The target is a DUF806 family protein from Lactobacillus.

Target sequence: MISPPITEVYKLIAKQDYDWLDLLASGNKAPDATGKYTSILIQNADETPDGIRNNRSTLIRFRIEIQIFFKKGFSQNIYEKRQVIEDLLQDDGWILSDERPPVPDPKTQQTFMTIYFIKNYRRK

Starting nanobody binder, numbered sequentially along the chain: DVQLVESGGGLVNPGGSLRLSCAASGRSFSFYSMGWFRQAPGKEREFVVAILKSGYTYDAVSLEGRFTISRDNAKNTVYLQINSLRPEDTAVYYCASTNRRVLPIDYPPAYFDYWGQGTLVTVSS

Modelled complex:
Amino acid sequence: MISPPITEVYKLIAKQDYDWLDLLASGNKAPDATGKYTSILIQNADETPDGIRNNRSTLIRFRIEIQIFFKKGFSQNIYEKRQVIEDLLQDDGWILSDERPPVPDPKTQQTFMTIYFIKNYRRK
Amino acid sequence: DVQLVESGGGLVNPGGSLRLSCAASGRSFSFYSMGWFRQAPGKEREFVVAILKSGYTYDAVSLEGRFTISRDNAKNTVYLQINSLRPEDTAVYYCASTNRRVLPIDYPPAYFDYWGQGTLVTVSS
Repeated sequence: MISPPITEVYKLIAKQDYDWLDLLASGNKAPDATGKYTSILIQNADETPDGIRNNRSTLIRFRIEIQIFFKKGFSQNIYEKRQVIEDLLQDDGWILSDERPPVPDPKTQQTFMTIYFIKNYRRK
Repeated sequence: DVQLVESGGGLVNPGGSLRLSCAASGRSFSFYSMGWFRQAPGKEREFVVAILKSGYTYDAVSLEGRFTISRDNAKNTVYLQINSLRPEDTAVYYCASTNRRVLPIDYPPAYFDYWGQGTLVTVSS
């Protein structure tokens, strides 16, 4: 049984130890209600059977959602930070499948960006 | 690269409070994220609370906010304040550190590189 590769993506991003990133989490909500911290939230978005051979699925496609919440007063270029994350995951074999423009979070008024990636994994 | 020494453990009554200390040698705590873990007899080591380089703190939800971490960079010391002590809090408490700025909040134990020897807290029944 293959499970979503959330821990793999967490480790990949955490390894970079970016000086502009404060928090890294999974779950339904950002871990910071104050807007004081820049956060990345990683979630499983979808799972789809793929690679049909001999009437059996040989692959599973995971789609993950990455949200980047920028702290209030973030002074660096947010599109550069999105690109940094996109490049990192693409270099690890993830395919960028969607990216959305920056929007304010209605709760904290933080600017956040959402990006989606897909990757196939071999079934055992 | 850093050696960690916990102190302040001992025998306490239920409902009491205790403050543990973790002193570092070798390097300033300001360059590390710090955490507290505990291990009761016959159980696996479990996460208690952490403070990141950024100052963000988080704790294990099961502990109901009774455990608070703080840092005194001038003394190169991290503290664990334990309130409303219960017999199930009896364990060896460990201080740990990592040079990482960012930790996955959901999976903290795997990311700490340096560990102290532990200090025993016993809560009388």

All structures and changes in binding described here are predictions, not measurements.

The first round makes the edit R101->H in the binder's CDR3 loop. The arginine forms a salt bridge with target D22, lies against D19 and hydrogen-bonds to the backbone of L21, while its own backbone bonds to D17. Computed binding goes up, and the variant becomes the working design. H101 gives up the links to target L21 and D22, keeps those to D17 and D19, and adds a hydrogen bond to the D19 backbone. Binder R100 and V102 now also rest against target D17. The shorter side chain may let CDR3 settle closer to this target loop, outweighing the lost salt bridge.

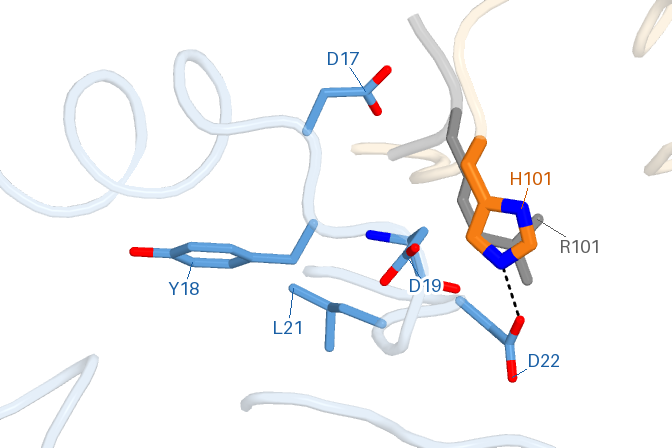
Binder edit R101->H is shown with target D17, Y18, D19, L21 and D22, with the old side chain gray, the new one orange and target residues blue. In every panel, a dashed line is a polar contact in that particular model; only those that persist from model to model count as bonds in the text.

The next round combines L103->K/I105->L/Y107->F/Y111->H, all in CDR3. Binder L103 pairs its backbone with those of target D22 and L24 and packs against L23. I105 bonds through its backbone to target Y10 and L24 and touches A25 and P31. Y107 hydrogen-bonds to target T7 and leans on Y10, and Y111 meets target A14. Computed binding goes down sharply, and the edits are dropped. The variant cannot be placed reliably on the target, and this round alone cannot show which edit is responsible.

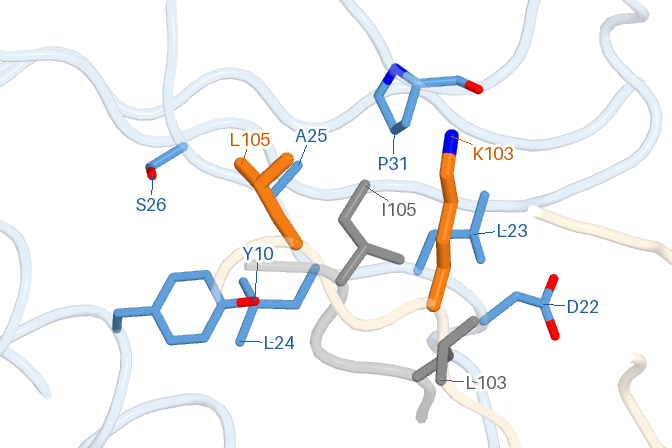
Binder edits L103->K/I105->L are laid onto the earlier design's pose beside target Y10, D22, L23, L24, A25, S26 and P31.

L103->P changes only the leucine that lies on target L23 and pairs with the backbone on either side of it. The result is a large fall in computed binding, with no dependable model of the complex. Proline has no backbone NH to donate and restricts the shape of the chain, so it probably breaks the pairing with the target strand.

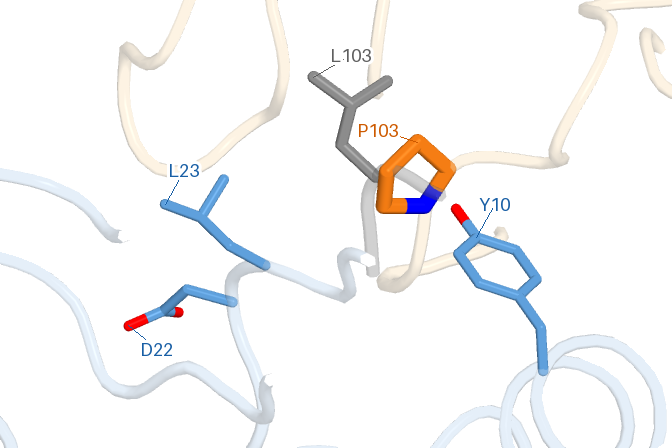
Binder edit L103->P is shown with target Y10, D22 and L23.

D106->G replaces a CDR3 aspartate that hydrogen-bonds to both the side chain and the backbone of target S26. It also packs against target Y10, A25 and S26, and its backbone bonds to Y10. Computed binding goes far down, and the binder's position becomes uncertain. Glycine has no side chain to offer S26, and its flexibility may also loosen the loop.

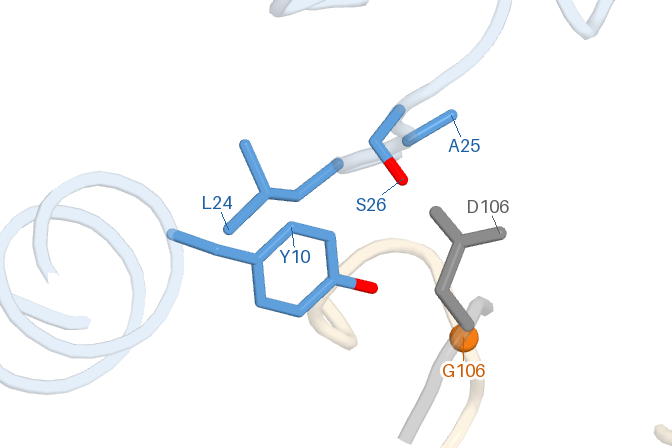
Binder edit D106->G is laid onto the earlier design's pose beside target Y10, L24, A25 and S26.

The following round applies L103->P/P104->D/D106->E/Y111->E. Besides the strand pairing of L103 and the bonds from D106 to target S26, this involves P104, which rests on target Y10 and bonds to it through the backbone, and Y111, which touches target A14. Computed binding drops steeply, and no trustworthy pose emerges. L103->P does comparable damage alone, so the result says little about the three acidic replacements.

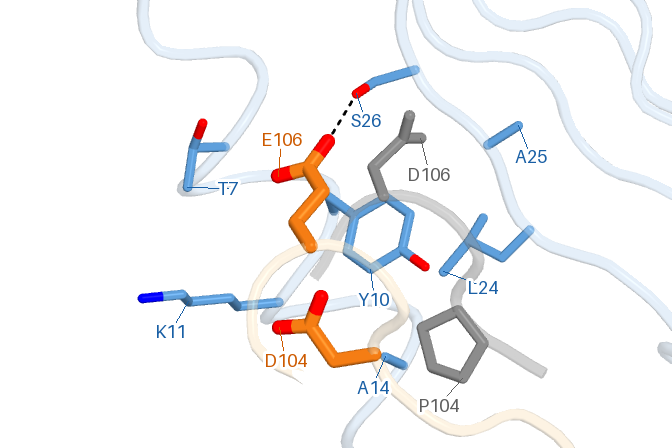
Binder edits P104->D/D106->E appear with target T7, Y10, K11, A14, L24, A25 and S26.

L103->K, now on its own, puts a charged side chain where leucine covers target L23. Computed binding goes down by a wide margin, leaving the complex poorly defined. Lysine can still make backbone hydrogen bonds, which suggests that the hydrophobic contact matters too. The nearby acidic D22 of the target apparently offers too little in compensation.

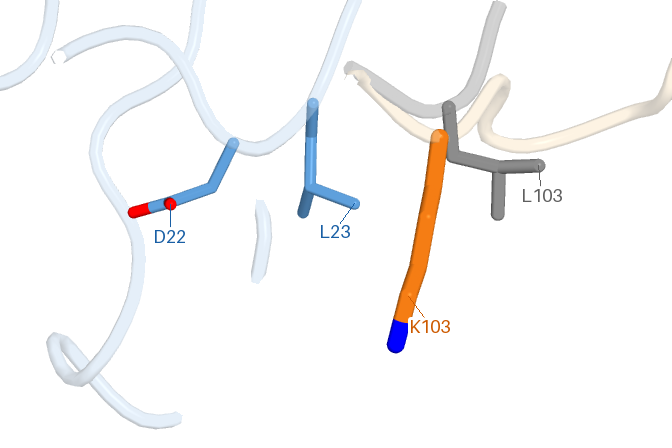
Binder edit L103->K is drawn beside target D22 and L23.

In CDR2, Y58->D replaces a tyrosine that only grazes target P31. Computed binding goes down, and the model no longer settles on a binding arrangement. So light a contact does not explain the loss.

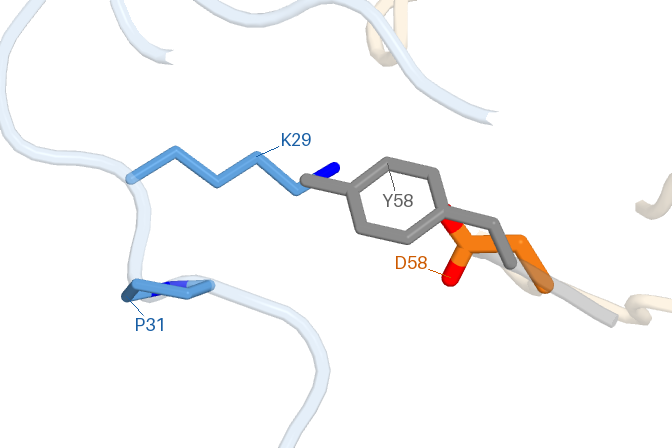
Binder edit Y58->D is shown with target K29 and P31.

D106->L exchanges the aspartate that bonds to target S26 for a nonpolar residue of similar shape. There is a large decline in computed binding, and the new contacts cannot be assigned. Together with the glycine result, this suggests that filling the space is not enough and that the site needs the carboxylate's hydrogen bonds.

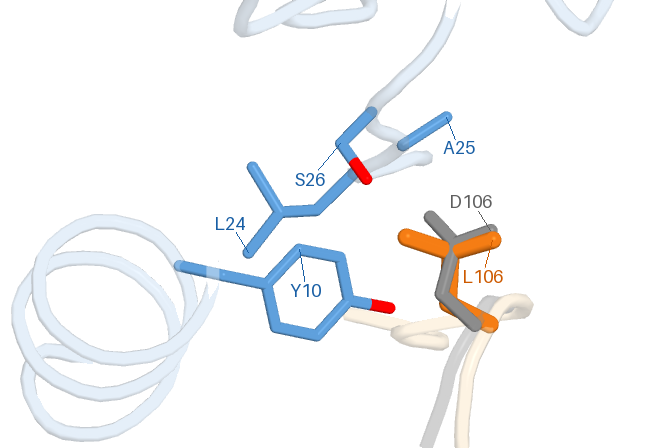
Binder edit D106->L appears with target Y10, L24, A25 and S26.

L103->I swaps the leucine on target L23 for its isomer. Computed binding goes down, though less than with lysine or proline, and the pose is unreliable. Isoleucine is similarly hydrophobic but branches at the beta carbon, next to the backbone, so side-chain shape probably matters here as well.

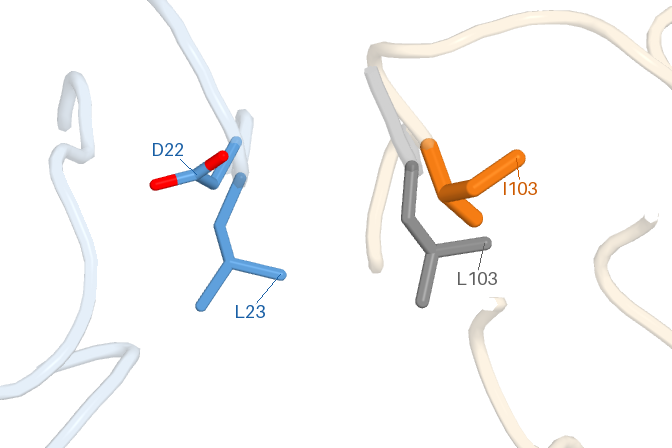
Binder edit L103->I is drawn beside target D22 and L23.

Y58->F/R100->F/D106->N/Y107->L spans CDR2 and CDR3. In the working design, Y58 brushes target P31, and R100 bonds to the backbone of target A14 and lies against D17. D106 holds target S26, while Y107 meets target T7 and Y10. Computed binding falls heavily, with no credible placement of the binder. Each edit removes or alters a hydrogen-bonding group. The earlier results at position 106 make D106->N a suspect, but its effect is not isolated.

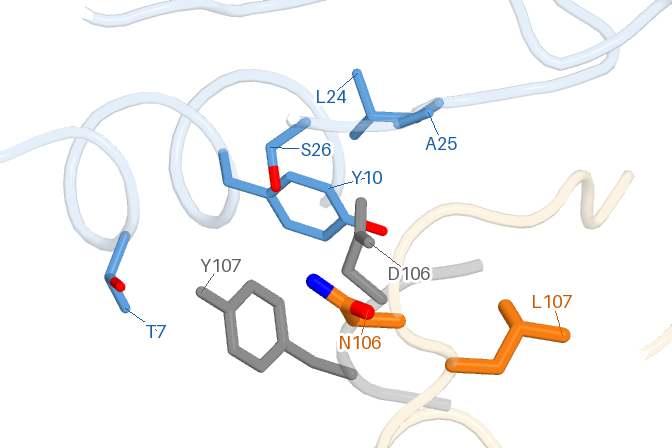
Binder edits D106->N/Y107->L are laid onto the earlier design's pose beside target T7, Y10, L24, A25 and S26.

L103->T brings a smaller, more polar residue to the contact with target L23. Computed binding goes down, and the bound arrangement is again uncertain. Threonine shares isoleucine's beta branch and may likewise cover L23 poorly. The working design still carries only R101->H.

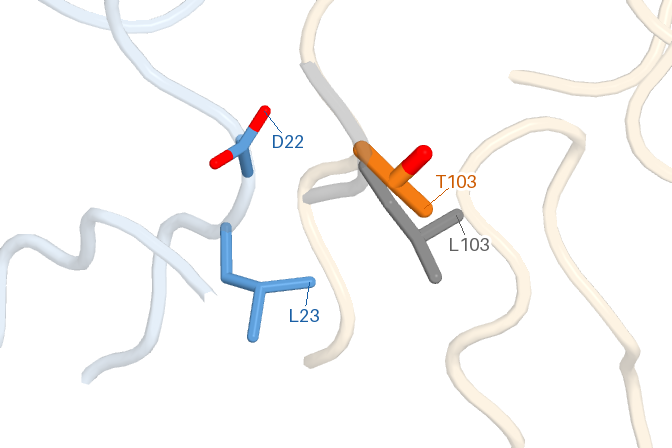
Binder edit L103->T is shown with target D22 and L23.

One position earlier, V102->T turns a methyl group into a hydroxyl. The valine packs against target D17 and L21, and its backbone bonds to D17. Computed binding goes up strongly, and the edit joins the working design. T102 keeps that backbone bond, touches target L21 and L23, and adds hydrogen bonds to the backbones of Y18 and L21. The likely reason for the gain is that the hydroxyl satisfies polar backbone groups in the target loop with almost no change in bulk. Elsewhere, binder R100 gains a salt bridge with target D17. Binder L52 and T57 take up contacts with target Y37, while Y56 loses its backbone bond to that residue and its contact with target L23.

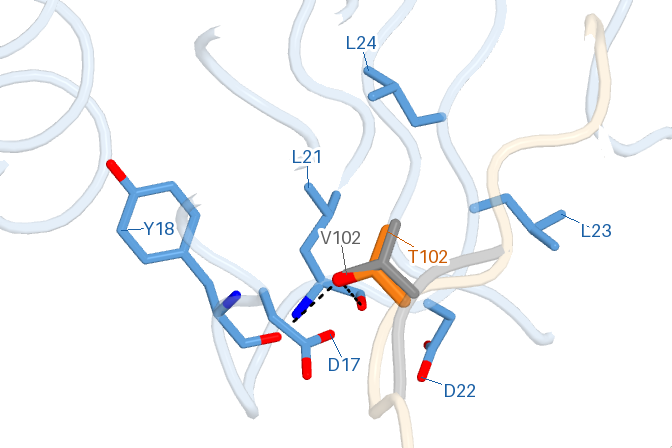
Binder edit V102->T appears with target D17, Y18, L21, D22, L23 and L24.

Y111->S shortens the CDR3 residue that rests on A14 in the target helix. Computed binding goes down, so the tyrosine stays. Serine makes no lasting contact with the target, binder L103 loses its packing against target L23, and the CDR2 contacts around target Y37 rearrange. The ring may help hold CDR3 in shape as well as touching the helix.

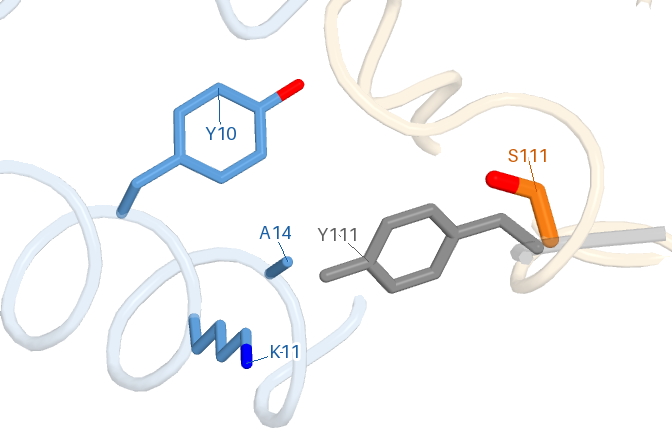
Binder edit Y111->S is drawn with target Y10, K11 and A14.

The next round makes Y56->L/T57->A/L103->E/Y107->F. Binder Y56 lies against target Y37, and the backbone of T57 bonds to the same residue. L103 pairs with the target strand and covers L23, and Y107 contacts target T7 and Y10. Computed binding goes down a long way, and no reliable complex is found. Glutamate would put a negative charge on a hydrophobic contact beside target D22, a plausible cause, though the other edits may contribute.

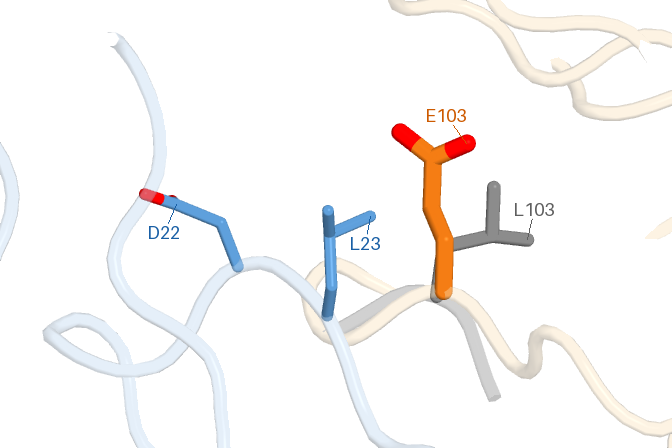
Binder edit L103->E is shown beside target D22 and L23.

Another round makes S54->N/L103->F/P104->L/I105->V. Binder S54, in CDR2, has no stable target contact. L103 covers target L23, P104 rests on target Y10, and I105 touches target A25 and P31 while bonding through its backbone to Y10 and L24. Computed binding goes up, and all four edits enter the working design.

F103 preserves the backbone pairing and the contact with target L23. L104 reaches target A14 and L24 as well as Y10, V105 adds packing against target L23 and L24, and N54 only skims target D22. Broader hydrophobic contact may outweigh what is lost: the bonds from binder R100 to target A14 and D17, and the contact of binder Y111 with A14. No single edit can be credited, although phenylalanine fits the idea that position 103 suits a hydrophobic residue without a beta branch.

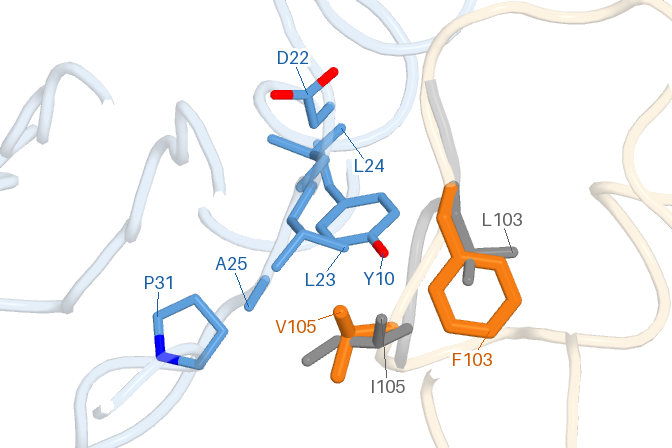
Binder edits L103->F/I105->V appear with target Y10, D22, L23, L24, A25 and P31.

H101->K replaces the histidine that now lies along target D17, Y18 and D19 and bonds to D17 through its backbone. Computed binding is essentially unchanged, and the working design keeps histidine. Lysine makes the same contacts, while binder Y58 gains a bond to the backbone of target P31 and L104 loses touch with target A14. The histidine ring therefore seems dispensable if another side chain can lie along the loop in the same way.

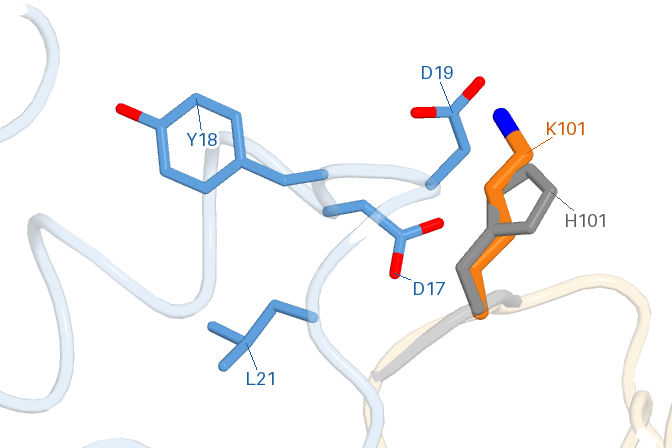
Binder edit H101->K is drawn with target D17, Y18, D19 and L21.

The best design overall carries S54->N/R101->H/V102->T/L103->F/P104->L/I105->V. Its computed binding is far above that of the starting nanobody, and its interface is predicted with confidence.

Final sequence: DVQLVESGGGLVNPGGSLRLSCAASGRSFSFYSMGWFRQAPGKEREFVVAILKNGYTYDAVSLEGRFTISRDNAKNTVYLQINSLRPEDTAVYYCASTNRHTFLVDYPPAYFDYWGQGTLVTVSS

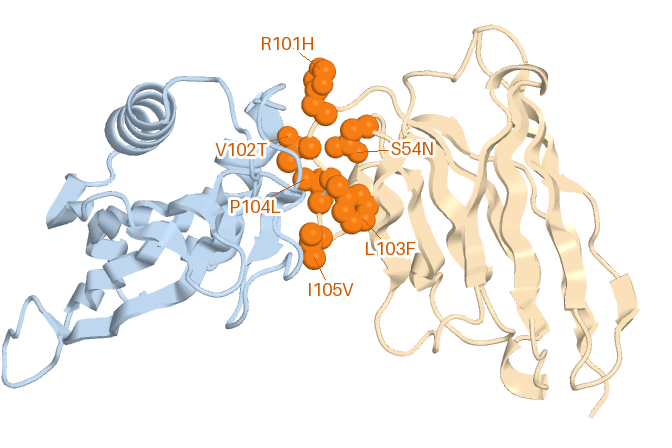
The whole final complex is shown with the target pale blue, the binder pale orange and the side chains that differ from the start as orange spheres.

Against this target, the predictions favor an interface carried by CDR3 positions 100 to 107, with the backbone at 103 and 105 paired to target D22 and L24. On the side facing the target loop from D17 to L21, they favor histidine or lysine at 101 and especially threonine at 102, a small residue able to bond to the target backbone. In the middle they favor hydrophobic side chains, with F103, L104 and V105 together covering target Y10, A14, L23, L24, A25 and P31. Beyond these, aspartate at 106 bonds to target S26 and tyrosine at 107 leans on target Y10. Binder L52, Y56 and T57 add support from CDR2 at target Y37.

The changes to avoid, judged by predicted binding, are proline, charged or beta-branched residues at binder position 103 and loss of the hydrogen-bonding side chain at 106. Replacing binder Y58 with aspartate or Y111 with serine is also disfavored, even though those tyrosines make little direct contact with the target.